Design review of an antibody Fv against a START-like domain protein

The starting design was an antibody Fv that sat across two neighbouring surfaces of its target, a START-like domain-containing protein from Candidatus Karelsulcia muelleri. VH mainly covered a pair of strands and the turn between them, while VL lay along a helix.

Target sequence: MREKINFEFRMNSSIKILYNYISAPANMTEWFADNVIYLSNRYIFTWNGYEETCFLIKKKTDKYVRYRWEQDIDNLYYFELFLEKEKFTKNIYLIITDFAKKNEIEESKMWWENKIKILRKLLRL

Starting design: VH: QVQLVQSGAEVKKPGSSVKVSCKASGGTDNKQGFHWVRQAPGQGLEWIGRIGPLLGIANYNQKFKGRATITADKSTSTAYMELSSLRSEDTAVYYCARIGRPTYGLLAYWGQGTLVTVSS VL: QIQLTQSPSSLSASVGDRVTITCSASSSVFLLYWYQQKPGKAPKAWIYYNKFLESGVPSRFSGSGSGTDYTLTISSLQPEDFATYYCQQDYKLPWTFGGGTKVEIK

Folding the sequences together gives this model.
């Protein structure tokens, strides 16, 4: 049984740049996966010679993208990358929603943290 | 449960080629590809390359500069690594391997190794 | 390519000793893996993601580190721990391994 988890990361980059990096296959290949192909409403992500199919469930330009793994097609699990700009400070946050088993939450958090570190390095943040 | 069985040892002359096979059985995963790693006698481990299962995309260690060719036959769950223009420095045990977890580059399953000896 | 330097290259220790092996990367890596290899055998996956033990790995083993500097520690060395240990990175192609650390029992 998987639990909903959230991670929040402050990003010192523009909404438009970040949106490309969470949604466009070419940009996602630079940080999220080793290779990303978009074909027939499917994303195929490759890590270390392992291939995984993912569906784009919902999006709003310059705001968020929501993805669902193929193995989750018959349930409610997803992962989401959401961009928020604070009204007063103008700080930009990347908010990640994911689902993990209770005994796997630490591993999932570390995985996302490492991906964000790669993204920050790529964007010189 | 997952087993990787490699072809037998080979003795080759310099300048020739070798092709090592690796058959996967038990818990077949159509999402996984194969990796190849070698180890010269008394030496460390060296990554040769990998191939994906569906798209057939291969990545190579540039050290081998087009001498290595990795292929796979999905119908038989068998991967092949061919190394051409062999030199004595290519004498090594050649391993095929697979990852255990989707997003980690940890090679959890290893074949028994194939000794390739290159002697003049 | 990212070079991984292991230290020491070999060591001798007694049963019950605490043993520490280091792996230093030429540039930051985000995930580091460890393998154990006994003579004549294929390497075995041992530690993944810097600190998580593979199934069947005794709790006397631990891993730590981040950035460029990583360690594998055996809290109380046992006779079956006689082996060579390799670190590995997967951040950039080609994947690279450390040169290995041979652990010998006195």

Binder residues are marked VH or VL and numbered sequentially along each chain. VH Lys31 and Gly33 made backbone hydrogen bonds with target Glu51 and Gly49, and VH His35, Arg50 and Ile99 gathered with VL Trp95 around target Asn48. The VL contacts on the helix ran from target Glu106 to Ile118. All structures and binding outcomes described here were predicted by computer, and none was measured.

The VL K51Y change was predicted to be harmful. This CDR-L2 lysine had formed a salt bridge with target Glu106 and rested against Met110. Tyrosine has no positive charge to offer that acidic end of the helix, a plausible cause, although the variant could not be placed on the target reliably.

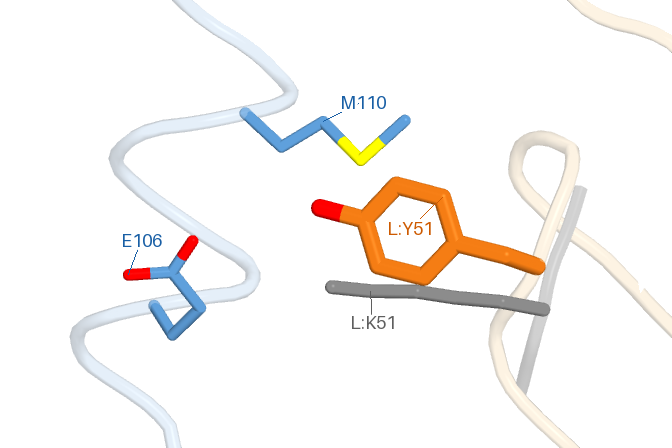
VL K51Y is shown near target Glu106 and Met110, with the old side chain gray, the new one orange and target residues blue. These views use one predicted model apiece and draw its polar contacts as dashes; some don't hold up in repeat predictions, and the text doesn't count them.

Together, VH L55F and R101S were predicted to be harmful. VH Leu55 had only grazed target Ile37 and Glu51, as VH Arg101 had target Glu107. The new arrangement was uncertain, and such light contacts did not reveal which change was responsible.

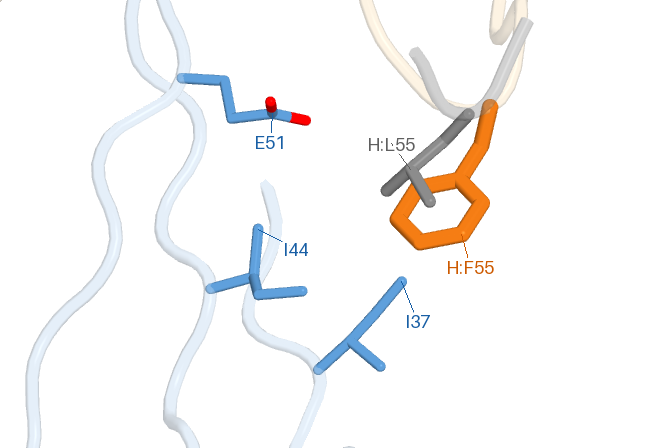
VH L55F is shown with target Ile37, Ile44 and Glu51.

A variant carrying VL L31P and Y49F was predicted to be harmful. VL Leu31 had leaned on target Asn114, while VL Tyr49 had lain against target Met110 and Trp111 and hydrogen-bonded to their backbone. Phenylalanine lacks the hydroxyl for that bonding, and proline may have distorted CDR-L1. No dependable structure emerged to support either explanation.

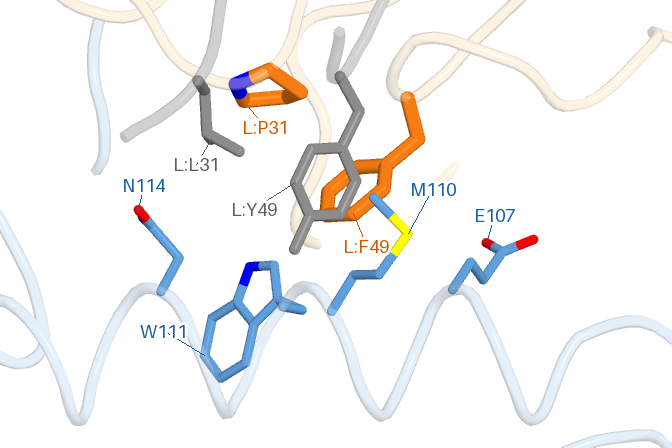
VL Y49F and L31P appear beside target Glu107, Met110, Trp111 and Asn114.

In CDR-L3, VL Y91R was predicted to be harmful. The tyrosine had covered target Ile118, and the arginine's contacts could not be established. A positive side chain may have been poorly suited to a stretch of helix already carrying target Lys117 and Lys121.

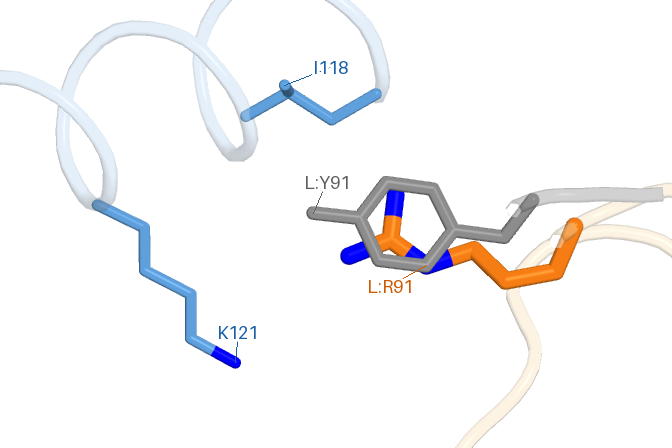
VL Y91R is drawn with target Ile118 and Lys121.

Pairing VH L55R with R101N was predicted to be harmful. The original side chains had made only glancing contact, VH Leu55 with target Ile37 and Glu51 and VH Arg101 with target Glu107. Losing a hydrophobic group near the isoleucine or a positive charge near Glu107 could have mattered, but the modelled complex was too uncertain to tell.

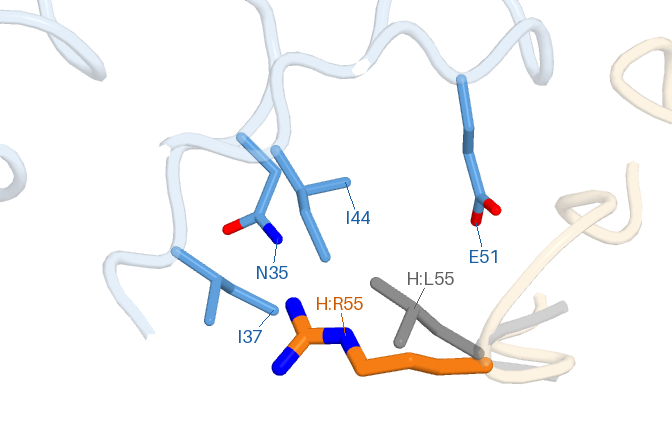
VH L55R is laid onto the earlier design's pose, beside target Asn35, Ile37, Ile44 and Glu51.

The combination of VH H35N and R101S was predicted to be harmful, leaving the starting design as the running best. VH His35 had hydrogen-bonded to the backbone of target Asn48, which the shorter asparagine might not reach. The variant had no trustworthy placement, however, and it also removed the arginine near target Glu107, so the cause remained open.

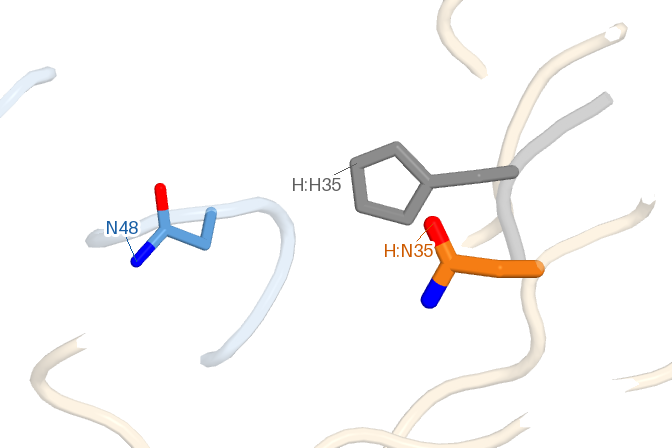
VH H35N is shown next to target Asn48.

In CDR-H2, VH P53L was predicted to be very helpful, and this variant became the running best. Proline had simply rested against target Glu51, whereas leucine hydrogen-bonded to it through its own backbone. Proline has no amide hydrogen to donate, so the benefit probably owed more to freeing the backbone than to the leucine side chain. Nearby, VH Leu54 settled against target Ile44 and Glu51, and VH Arg50 gained a hydrogen bond to target Asn48. In exchange, VL Tyr49 lost its packing against target Trp111, and VL Lys51 its salt bridge with target Glu106.

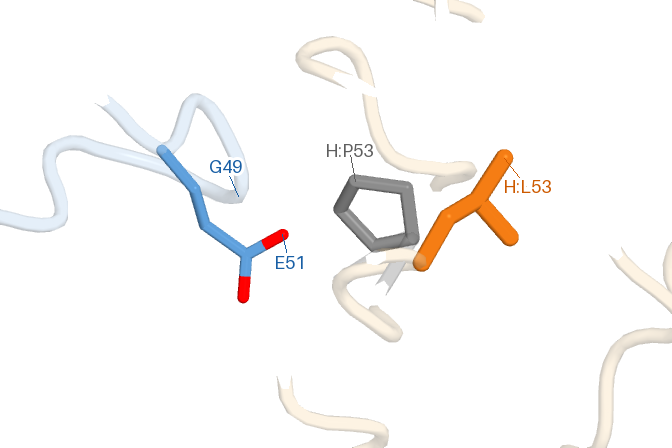
VH P53L appears with target Gly49 and Glu51.

VH Q32A with VL Y91E was predicted to be helpful, and both changes were carried forward. The alanine kept the glutamine's contact with target Tyr50. The glutamate traded the tyrosine's contact with target Ile118 for a salt bridge to Lys117, consistent with the earlier suggestion that this patch disfavored positive charge. CDR-H3 also shifted: VH Arg101 paired with target Glu107 and VH Pro102 reached target Trp47 and Glu52, while VH Thr103 lost contact with target Trp47 and its hydrogen bonds to Asn48 and Trp111. Neither change was tried alone, so the credit could not be divided.

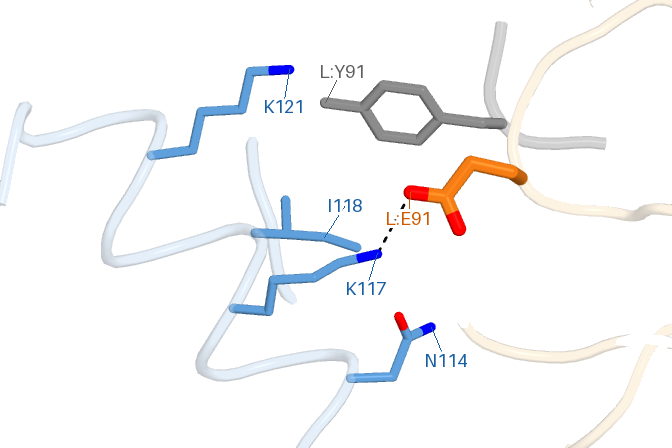
VL Y91E is shown among target Asn114, Lys117, Ile118 and Lys121.

Against this running best, VL F52H was predicted to be very harmful. Phenylalanine had spread across target Glu106, Glu107 and Met110, but histidine held no consistent contact. Farther along the helix, VL Phe30 came away from target Glu113 and Lys117, and VL Leu31 from target Asn114. The larger, less polar ring seemed to have helped seat VL as a whole.

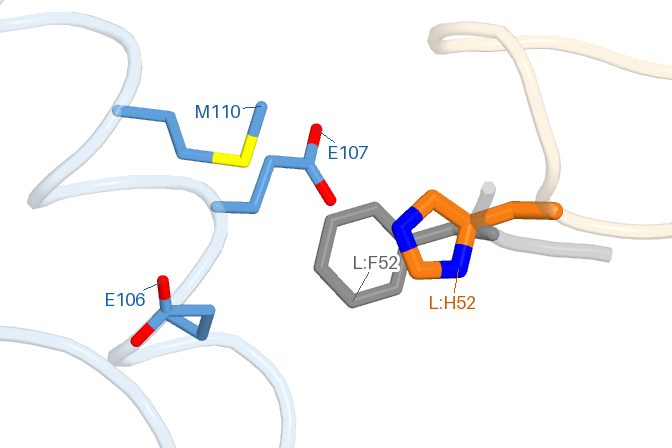
VL F52H is drawn beside target Glu106, Glu107 and Met110.

The VL F30Y variant was predicted to be harmless, about level with the running best, and was not kept. The ring still touched target Glu113 and Asn114, exchanged Lys117 for Met110, and added a hydrogen bond to Glu113. VH Ile57 also met target Asn35. The new hydrogen bond may have done little more than replace bonds to water.

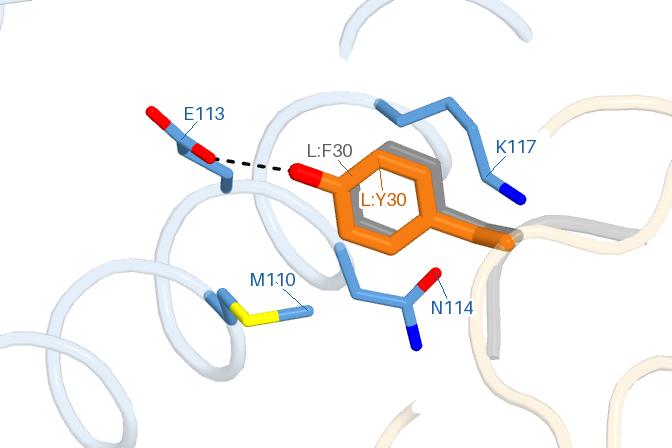
VL F30Y appears with target Met110, Glu113, Asn114 and Lys117.

Combining VH I99M with VL F52R was predicted to be harmful. Methionine preserved the isoleucine's contacts with target Asn48 and Tyr50. Arginine formed a salt bridge with target Glu107 but gave up the phenylalanine's contacts with Glu106 and Met110. VL Phe30 and Leu31 lost the same helix contacts as they had with VL F52H. That repetition pointed toward the missing phenylalanine, though a cost from the methionine could not be excluded.

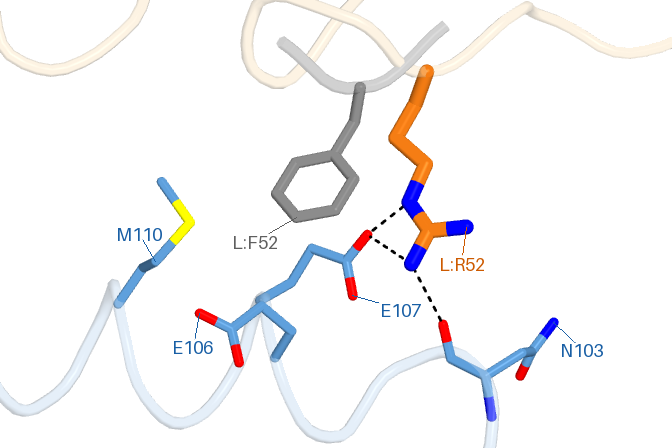
VL F52R is shown near target Asn103, Glu106, Glu107 and Met110.

VH L55N and P102W were jointly predicted to be harmless but of no clear benefit, so the running best stood. VH Leu55 by then lay against target Ile37, Ile44 and Glu51, with a backbone hydrogen bond to Glu51; asparagine bonded to target Thr46 instead. Tryptophan left the proline's site on target Trp47, Tyr50 and Glu52 for Trp69. Among other shifts, VH Lys31 gained a salt bridge with target Glu70, while VH Arg101 lost its own with target Glu107 and VH Leu54 lost its hydrogen bond to target Glu51. Gains and losses apparently cancelled.

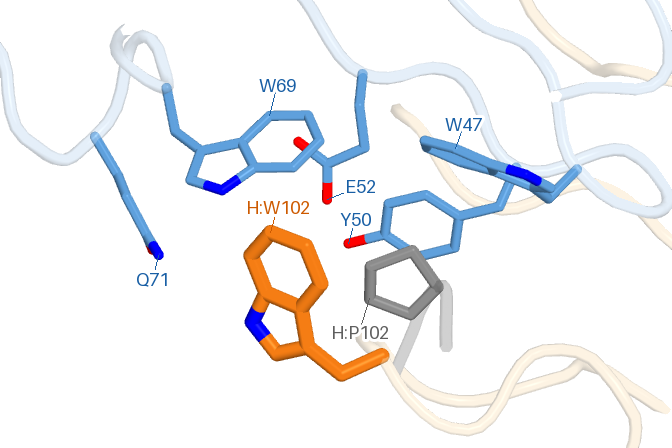
VH P102W is drawn with target Trp47, Tyr50, Glu52, Trp69 and Gln71.

A variant with VH D29S and G52S was predicted to be helpful and became the running best. VH Gly52 had scarcely reached target Gly49 and Glu51, whereas serine fitted against both and hydrogen-bonded to Glu51. VH Ile57 also gained contact with target Asn35. Neither residue at VH position 29 engaged the target consistently. The contacts therefore suggested G52S as the cause, but removing a negative charge from a loop facing acidic strands might also have contributed.

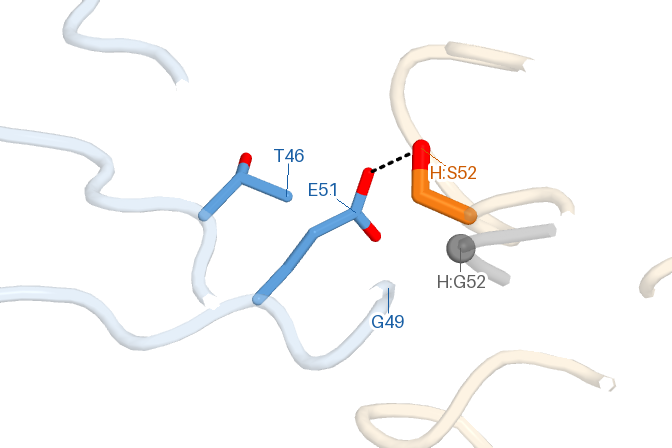
VH G52S appears beside target Thr46, Gly49 and Glu51.

In CDR-H3, VH P102S was predicted to be harmful and was not kept. Proline had nestled against target Trp47 and Tyr50, and serine made no lasting contact. Proline's ring suits aromatic surfaces and stiffens a loop, and the small polar replacement probably supplied neither property.

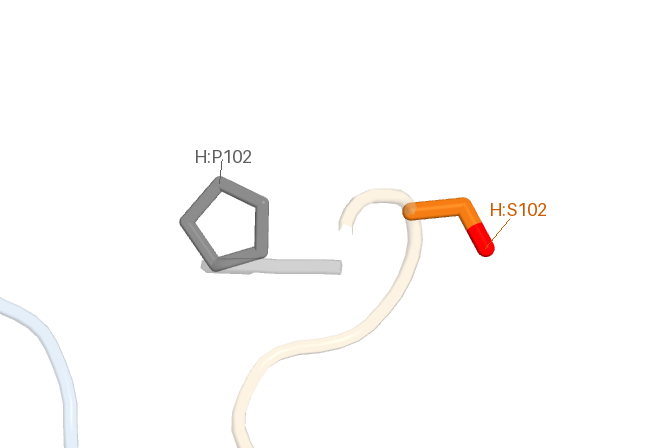
VH P102S is shown with the old binder laid onto the new pose and no target residue near enough to draw.

The best design overall carried VH D29S, Q32A, G52S and P53L together with VL Y91E. It was predicted to bind far better than the starting design, and its interface was modelled with confidence.

Final design: VH: QVQLVQSGAEVKKPGSSVKVSCKASGGTSNKAGFHWVRQAPGQGLEWIGRISLLLGIANYNQKFKGRATITADKSTSTAYMELSSLRSEDTAVYYCARIGRPTYGLLAYWGQGTLVTVSS VL: QIQLTQSPSSLSASVGDRVTITCSASSSVFLLYWYQQKPGKAPKAWIYYNKFLESGVPSRFSGSGSGTDYTLTISSLQPEDFATYYCQQDEKLPWTFGGGTKVEIK

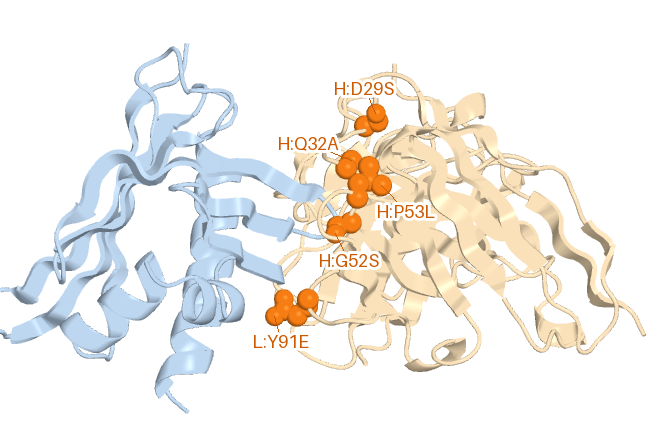
The whole final complex is shown with the target pale blue, the binder pale orange and side chains that differ from the start as orange spheres.

On the strands, the predictions favored hydrogen-bond donors around target Glu51: a serine at VH 52 and the backbone of VH Leu54 and Leu55. Leucine was strongly preferred to proline at VH 53, although it held no direct contact in the final complex, suggesting that loop shape also mattered. Alanine sufficed at VH 32. The final design retained the backbone bonds of VH Lys31 and Gly33, the cluster around target Asn48, and salt bridges from VH Lys31 and Arg50 to target Glu52 and Asp34, respectively. VH 102 appeared to need a ring that could lie against the target's aromatic residues, since proline served and tryptophan was tolerated alongside VH L55N.

On the helix, the predictions favored phenylalanine at VL 52, the original VL Leu31 and Tyr49, and either phenylalanine or tyrosine at VL 30. They also favored complementary charges, with VL Lys51 and VH Arg101 facing target Glu106 and Glu107, and VL Glu91 facing target Lys117. They argued against tyrosine at VL 51, arginine at VL 91, serine at VH 102 and, most strongly, histidine at VL 52. Every variant that replaced VH Arg101 also fared worse, but each carried a second change, so that preference was less certain.